# Minibinder variants against Death on curing protein

The target is Death on curing protein: MTTTPPRFLSPDMAVAVHDRQLAEHGGLAGVKDIGLLELALARPVNKFGYGETDPSVLAAAYAYGIARNHPLADGNKRTAWVMARLFLRLNGVEIAFDKADAIRTMLALAAGELEESALADWFRGHIVRP

The starting minibinder, which serves as the first template: SDKPEKITKKEEKKLIRILRIKSKYTPSQEKSLQRSIKLFKNILNNSSKSDQEDILELLEKARKKMDDVLEELGN

Here is the predicted structure of the unmutated complex.
């Protein structure tokens, strides 16, 4: 239960993250489909508007929307991961995980083999308490 | 709550150091990096000091040493 609304991520943030991923890893620049990007970024906002307050669910919605809808020319998996991690961090949630497990989970999400709710459960199961 | 505040020169240098992790970039990669720097600077300059600190800290943590997941994920 929080007393502060979540800090949501903007389209400019998604593009900035995308451009950094291209600088690091190469690939085609740009938003392939602005409607799909807008849909991906609206997903967690809409869930919050219908009463969802669990940051793990909202982070999973970011990752799902980007990794599955492919709004970017390249780097959709990388951007999905970074956006979910950024959301959690900005909202006071820290996770710890085995790297190989995180990779398998995100690849399964992108391939349609992992449900969005299962990703939310994965984030929730990896929250660390200071 | 906090009003937007421009980042300092020290914070800008930190941002650039965080984002520019390679010693060499191709011309295409350099163009992408410069767009990313410009966009992040604009985002930070329209954010509260508290949000700036959170964003910079996350970007620092996501720096090359901590980003093995990104390398393995591919496109």
């Amino acid at each position: 239960m929080t007393t502060t609304p979540p800090r949501f991520l903007s389209p400019d943030m998604a593009v900035a993250v995308h451009d950094r991923q291209l600088a690091e890893h190469g690939g085609l620049a740009g938003v392939k489909d602005i409607g799909l990007l807008e849909l991906a970024l609206a997903r967690p906002v809409n869930k919050f508007g219908y009463g969802e307050t669990d940051p793990s669910v909202l982070a999973a919605a970011y990752a799902y929307g980007i990794a599955r809808n492919h709004p970017l020319a390249d780097g959709n998996k990388r951007t999905a991961w970074v956006m979910a991690r950024l959301f959690l961090r900005l909202n006071g949630v820290e996770i710890a995980f085995d790297k190989a497990d995180a990779i398998r989970t995100m690849l399964a999400l992108a391939a349609g083999e992992l449900e969005e709710s299962a990703l939310a459960d994965w984030f929730r199961g990896h929250i660390v308490r200071p | 709550s906090d009003k937007p505040e421009k980042i300092t020169k020290k914070e800008e240098k930190k941002l650039i150091r965080i984002l520019r992790i390679k010693s060499k970039y191709t011309p295409s990669q350099e163009k992408s990096l410069q767009r990313s720097i410009k966009l992040f600077k604009n985002i930070l300059n329209n954010s509260s000091k508290s949000d700036q600190e959170d964003i910079l800290e996350l970007l620092e943590k996501a720096r090359k040493k901590m980003d093995d997941v990104l390398e393995e994920l591919g496109n």

All structures and binding effects described here are computed, and none has been measured.

Round 1. The replacement D68Y, in helix 3 of the binder, leaves predicted binding essentially unchanged. D68 lies against target K99 and forms a salt bridge with it. Tyrosine keeps the contact without the charge pairing, and elsewhere binder E57 no longer rests against target R89. The bridge to K99 appears dispensable, at least when a ring takes its place. The template stays as it is.

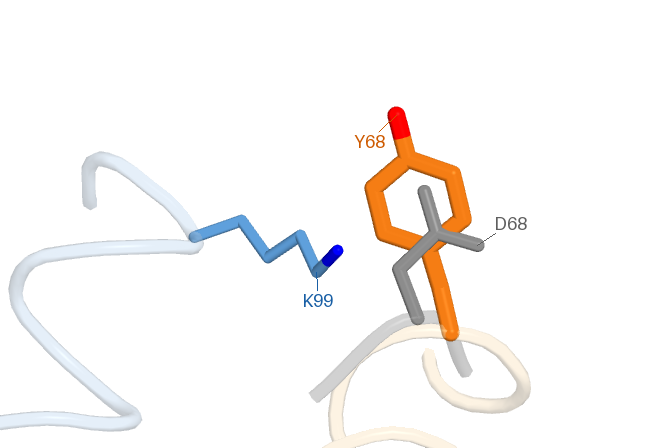
D68Y beside target K99, with the old side chain in gray, the new one in orange and the target residue in blue. Throughout, dashed lines are the polar contacts of just the one model drawn; only those that persist from model to model count as bonds in the text.

Round 2. With L39Y in helix 2, predicted binding is weaker, and the template keeps its leucine. L39 covers target V15 and A16, a small nonpolar patch on a helix. The variant cannot be placed reliably on the target, so its contacts are unknown, but a long aromatic side chain with a polar tip may fit this patch poorly.

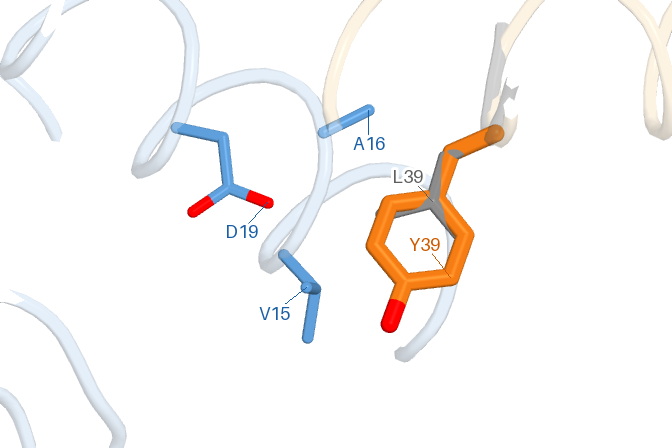
L39Y with target V15, A16 and D19.

Round 3. N75E, at the binder's C-terminus, is predicted to be tolerated, with no gain, and is not adopted. N75 touches target D74 and makes hydrogen bonds with N76, K77 and R78. Glutamate loses these bonds and puts a negative charge near D74. Farther off, binder L58 gains contact with target L90, binder E57 parts from target R89, and binder D51 sits less closely against target R7. Since so much changes at no net cost, the terminal hydrogen bonds probably contribute little.

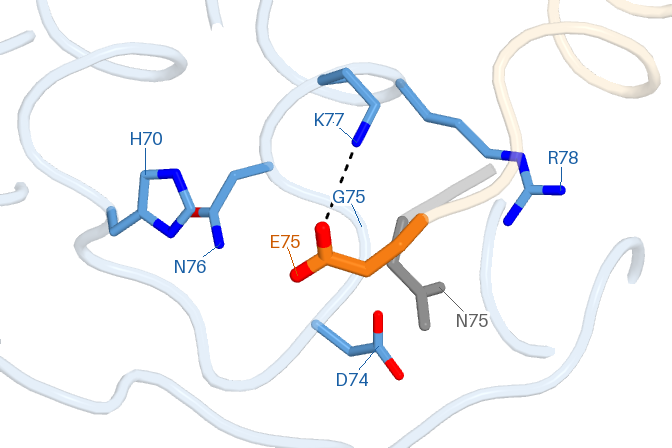
N75E with target H70 and the stretch from D74 to R78.

Round 4. Q29G in helix 2 sends computed binding sharply down. In the template, Q29 rests against target A23, whereas the variant has no dependable pose. Glycine removes the side chain and makes the backbone more flexible, so it could both give up the contact and loosen the helix. Q29 stays.

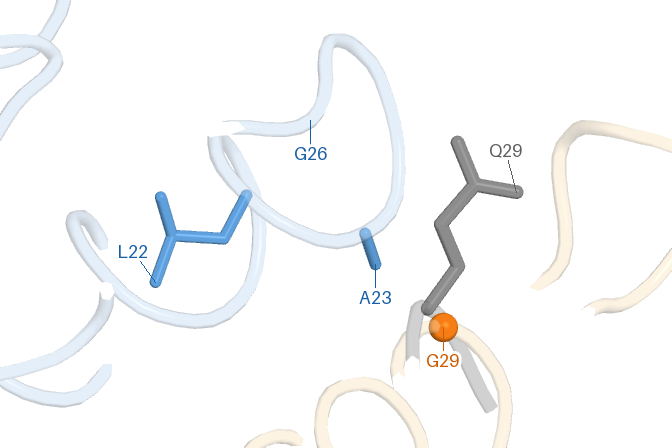
Q29G, laid onto the template's pose, near target L22, A23 and G26.

Round 5. Predicted binding is reduced by L33F, one turn farther along helix 2, and the replacement is dropped. L33 also meets target A23, whose methyl group allows a close approach. The prediction does not settle on a position for the variant. One plausible reading is that the rigid ring, although nonpolar, cannot reproduce leucine's fit.

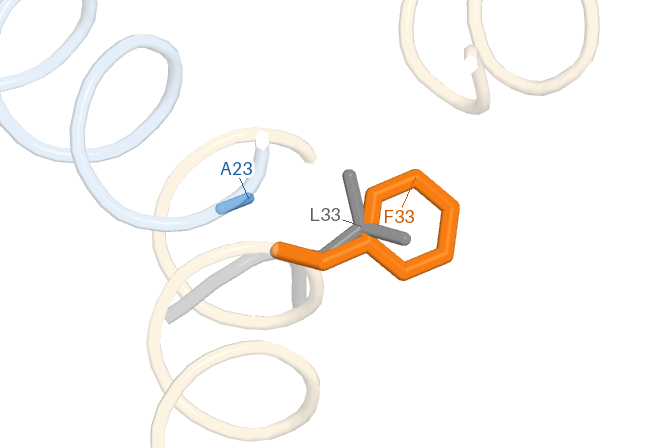
L33F opposite target A23.

Round 6. S36W in helix 2 is predicted to be highly damaging. S36 makes a hydrogen bond to the backbone of target A16 and nestles against D19 and R20. No trustworthy complex emerges with tryptophan. A serine that reaches the opposing backbone implies a narrow gap between the helices, probably much too narrow for an indole ring. The template retains S36.

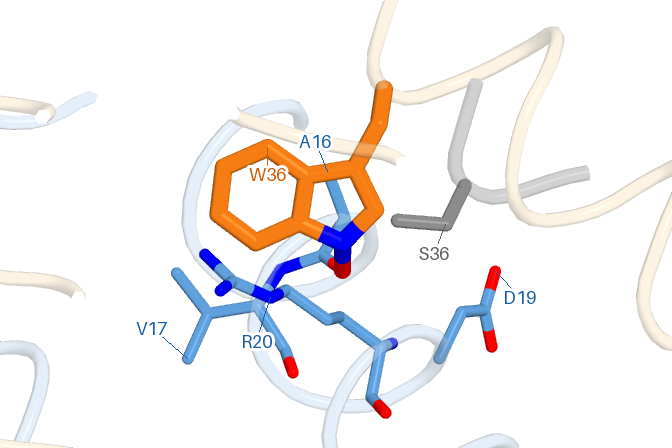
S36W with target A16, V17, D19 and R20.

Round 7. Computed binding goes down with F40L, also in helix 2, so phenylalanine remains. Its ring spans target M13, A16 and V17, a continuous nonpolar surface. The variant's placement is too uncertain to read contacts from, but the smaller leucine would be expected to cover less of that surface.

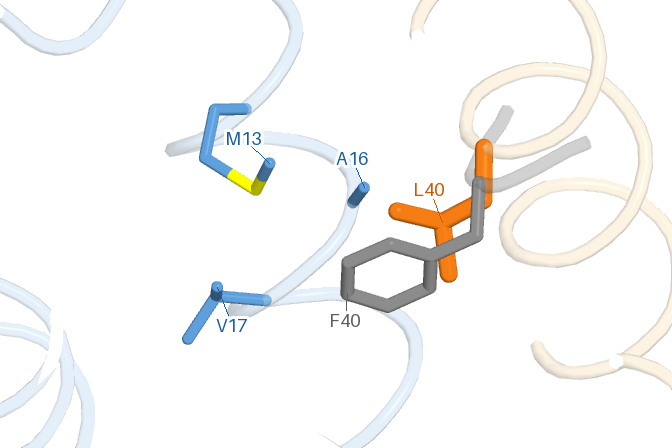
F40L facing target M13, A16 and V17.

Round 8. Q29W in helix 2 makes predicted binding much weaker and is set aside. With no reliable pose, it is unclear what becomes of the glutamine's contact with target A23. Both glycine and tryptophan fare badly here, which suggests that the position needs a side chain of moderate size that sits well in a helix.

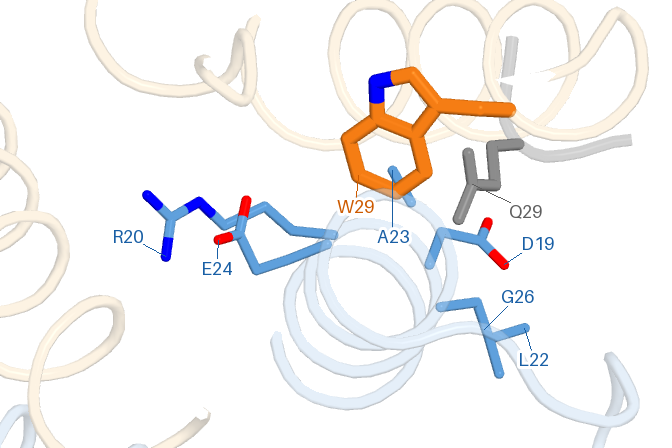
Q29W, superimposed on the template's pose, with target D19, R20, L22, A23, E24 and G26.

Round 9. Predicted binding is about the same after D68E in helix 3, and the template is left alone. The longer acid preserves both the contact and the salt bridge with target K99, while binder K61 loses its bridge to target E94. Together with round 1, this points to a permissive position that accepts quite different side chains.

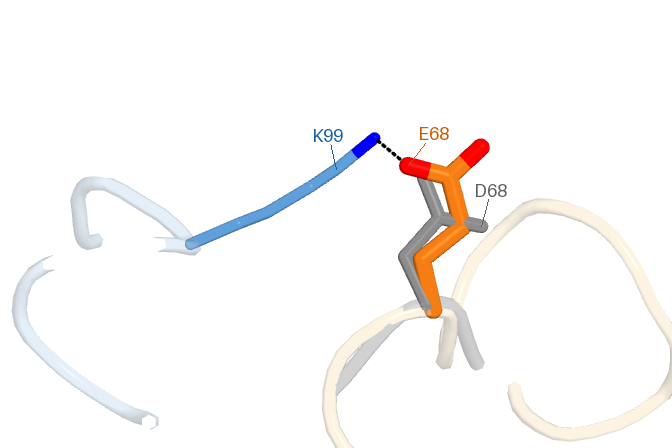
D68E next to target K99.

Round 10. L33S in helix 2 reduces predicted binding and is not carried forward. The variant yields no clear binding arrangement, though a short polar serine would presumably cover target A23 less well than leucine does. As phenylalanine is also unfavorable, the site seems to prefer a medium-sized aliphatic group.

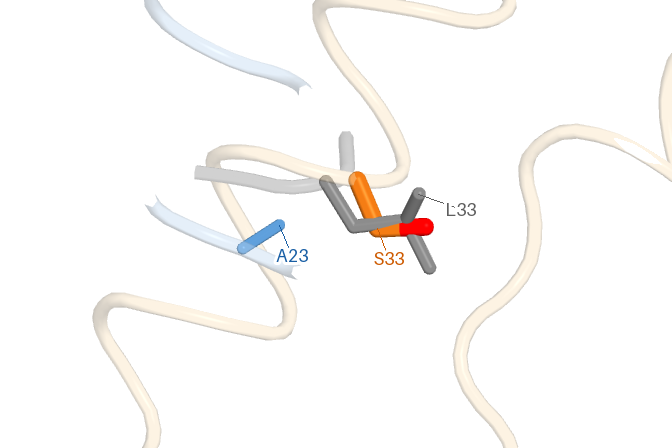
L33S alongside target A23.

Round 11. With V69Y in helix 3, computed binding falls steeply. V69 sits among target W81, K99 and I103, where a compact nonpolar side chain can meet several neighbors at once. The tyrosine variant has no credible pose, and crowding at this site is a likely but unconfirmed cause. Valine is retained.

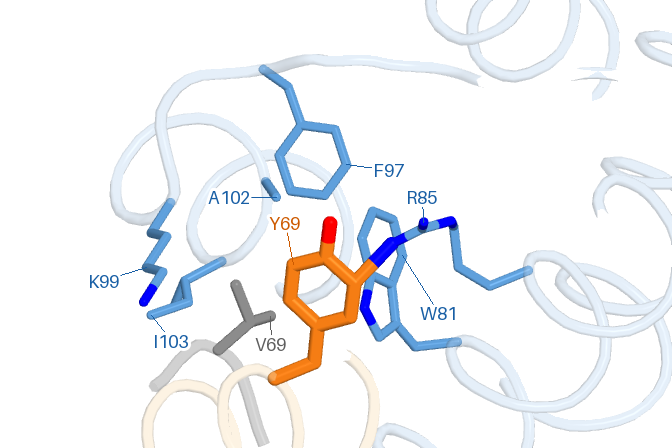
V69Y with target W81, R85, F97, K99, A102 and I103.

Round 12. G74W, in the binder's C-terminal tail, greatly weakens predicted binding, and glycine stays. The backbone of G74 makes a hydrogen bond with target R78, but the variant's contacts cannot be established. Glycine may let the tail bend or approach the target in a way that a bulky residue prevents.

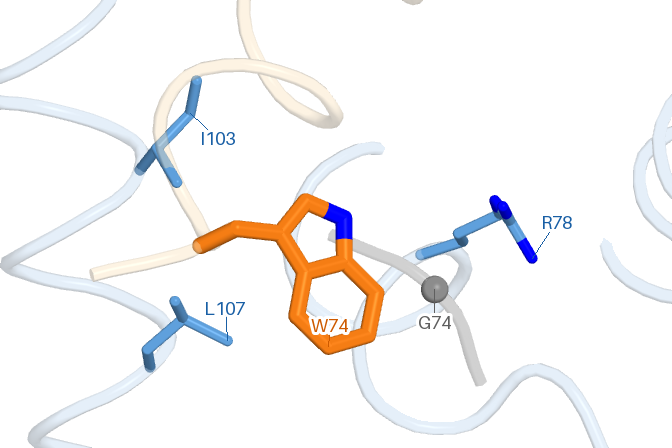
G74W, placed on the template's pose, with target R78, I103 and L107.

Round 13. L70D in helix 3 leaves computed binding roughly level and is not taken up. L70 lies against target R78 and V82. Aspartate gives up V82, keeps the contact and backbone hydrogen bond with R78, touches target H25 and Q21, and forms a hydrogen bond with the latter. Binder E71 loses its own backbone bond to R78. The surroundings are partly polar, so the new interactions may offset the lost nonpolar contact.

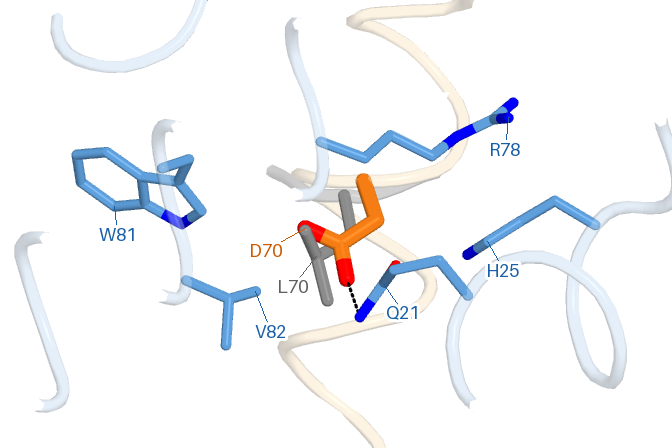
L70D among target Q21, H25, R78, W81 and V82.

Round 14. Predicted binding is improved by K65E in helix 3. K65 has no lasting contact with the target, whereas glutamate forms a salt bridge with target R85. Elsewhere, binder D51 eases away from target R7. The gain probably comes from the charge reversal, which gives a basic stretch of the target an acidic partner. This variant becomes the template.

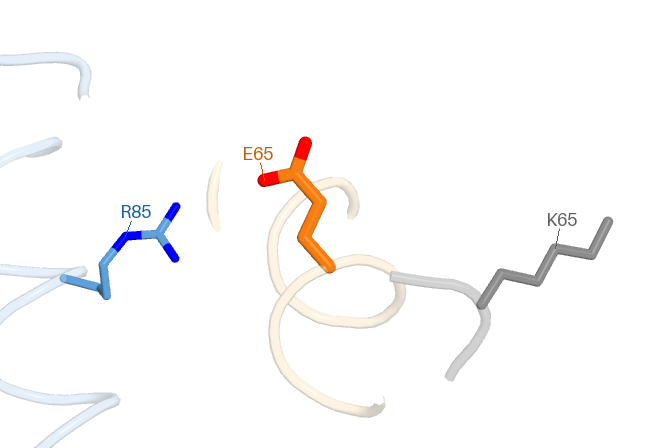
K65E and target R85, with the earlier binder laid onto the variant's pose.

Round 15. L39V in helix 2 lowers predicted binding relative to the new template, which keeps L39. Valine still touches target A16 but meets D12 in place of V15. Binder F40 also loses target V17, while binder L70 picks up target H25. The shorter, branched side chain seems to cover the nonpolar patch less fully. With tyrosine also unfavorable, leucine looks the best size of those tried.

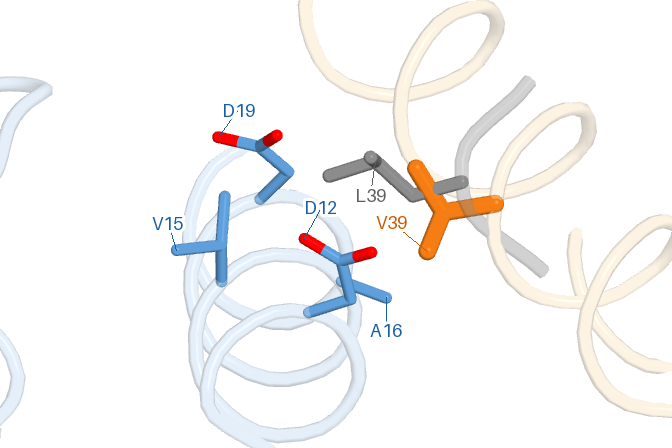
L39V with target D12, V15, A16 and D19.

Round 16. Computed binding goes up with D67A in helix 3. D67 only grazes target R20, and alanine makes no persistent contact. Elsewhere, binder S32 gains contact with target L22, binder Y25 loses a hydrogen bond to target E24, and binder N75 moves off target D74. These shifts do not clearly explain the result, though alanine's greater preference for helices may steady the binder. D67A joins K65E in the template.

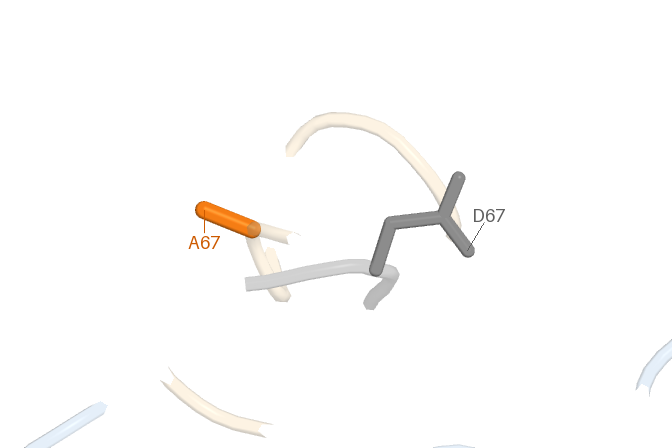
D67A, with the earlier binder laid onto the variant's pose and no target residue near enough to draw.

Round 17. L58V in helix 3 makes predicted binding much stronger. Valine touches the same target residues as leucine, namely R85, L86 and R89, and binder I55 newly reaches target L90. A shorter side chain may let the helix settle closer, although the contacts alone hardly account for so large an effect. The template now carries L58V, K65E and D67A.

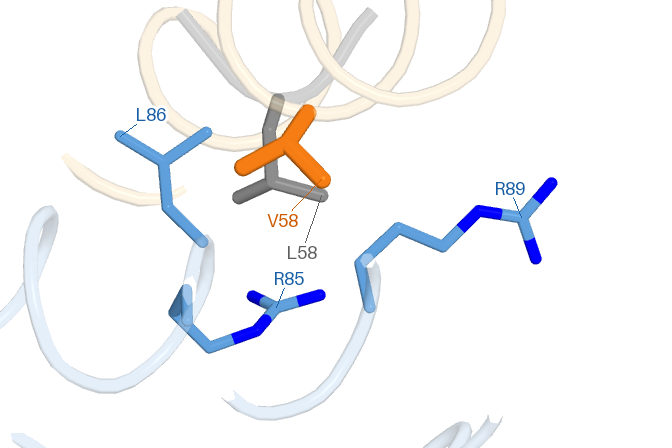
L58V against target R85, L86 and R89.

Round 18. Predicted binding is effectively unchanged by S50K in helix 3, and the replacement is left out. Neither serine nor lysine holds a contact with the target, which probably explains why the added charge matters so little. Binder D68 gains a salt bridge to target K99 without evident benefit, in keeping with round 1.

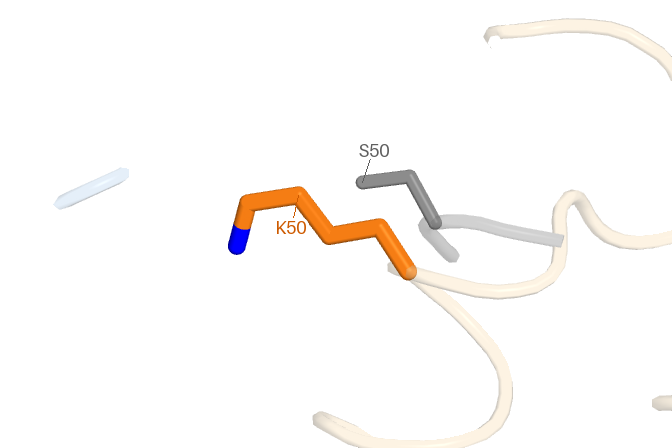
S50K, with no target residue close enough to be shown.

Round 19. S36N in helix 2 greatly reduces predicted binding, so serine stays. Asparagine keeps the hydrogen bond to the backbone of target A16 and the contacts with D19 and R20. However, binder Y25, Q29 and L33 all lose touch with target A23. Even a modest increase in size seems to wedge the helices apart, a reading that also fits S36W. A replacement can thus preserve its own contacts while disrupting those farther along the chain.

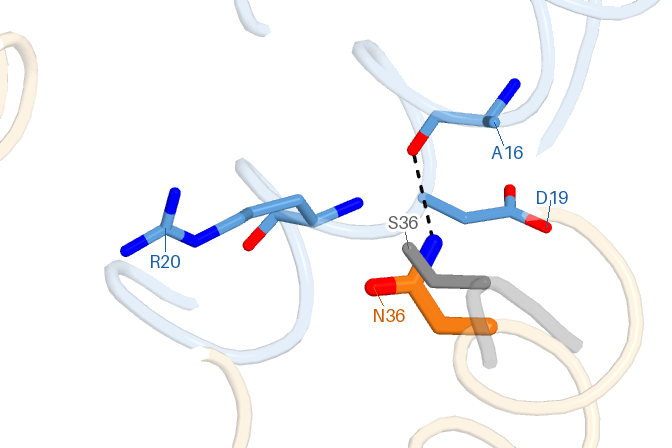
S36N with target A16, D19 and R20.

The best design overall is the template from round 17, combining L58V, K65E and D67A. Its predicted binding is much stronger than that of the starting design, and its interface is modelled with confidence.

Its sequence: SDKPEKITKKEEKKLIRILRIKSKYTPSQEKSLQRSIKLFKNILNNSSKSDQEDILEVLEKARKEMADVLEELGN

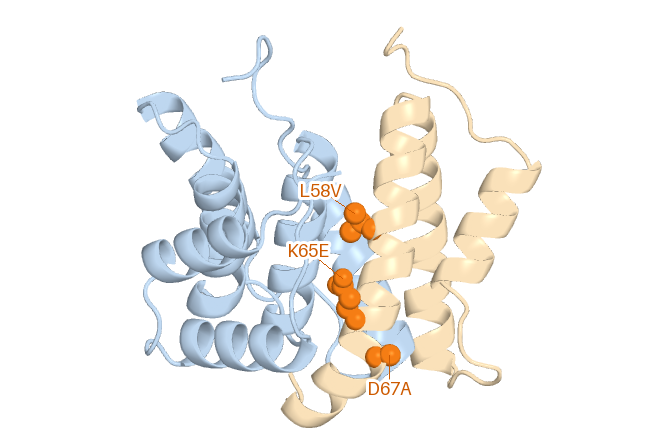
The whole final complex, with the target in pale blue, the binder in pale orange and the side chains that differ from the start as orange spheres.

Against this target, the predictions favor a close fit between binder helix 2 and the target helix running from D12 to H25. Position 36 calls for a very small side chain, with serine bonding to the backbone of target A16. Binder Q29 and L33 supply medium-sized groups around target A23, while binder L39 and F40 cover the nonpolar surface at target V15, A16 and V17. Every replacement tried at these positions lowers predicted binding. Binder R35 adds a salt bridge to target D19, although its contribution is untested.

Along helix 3, the predictions favor compact nonpolar residues flanked by acids that face the target's arginines. Valine suits position 58, beside target L86, and position 69, beside target K99 and I103. Glutamate at 65 pairs with target R85, and in the final model binder D51 pairs with target R7, and binder D54 and E57 with target R89. Alanine is preferred to aspartate at 67 despite making no steady contact, and glycine at 74 keeps a backbone bond to target R78. Positions 50, 68, 70 and 75 accept the replacements tried without benefit.

The changes to avoid, on these predictions, are large aromatic side chains at binder positions 29, 33, 36, 39, 69 and 74, smaller side chains at 29, 33, 39 and 40, and even a modest enlargement of the serine at 36.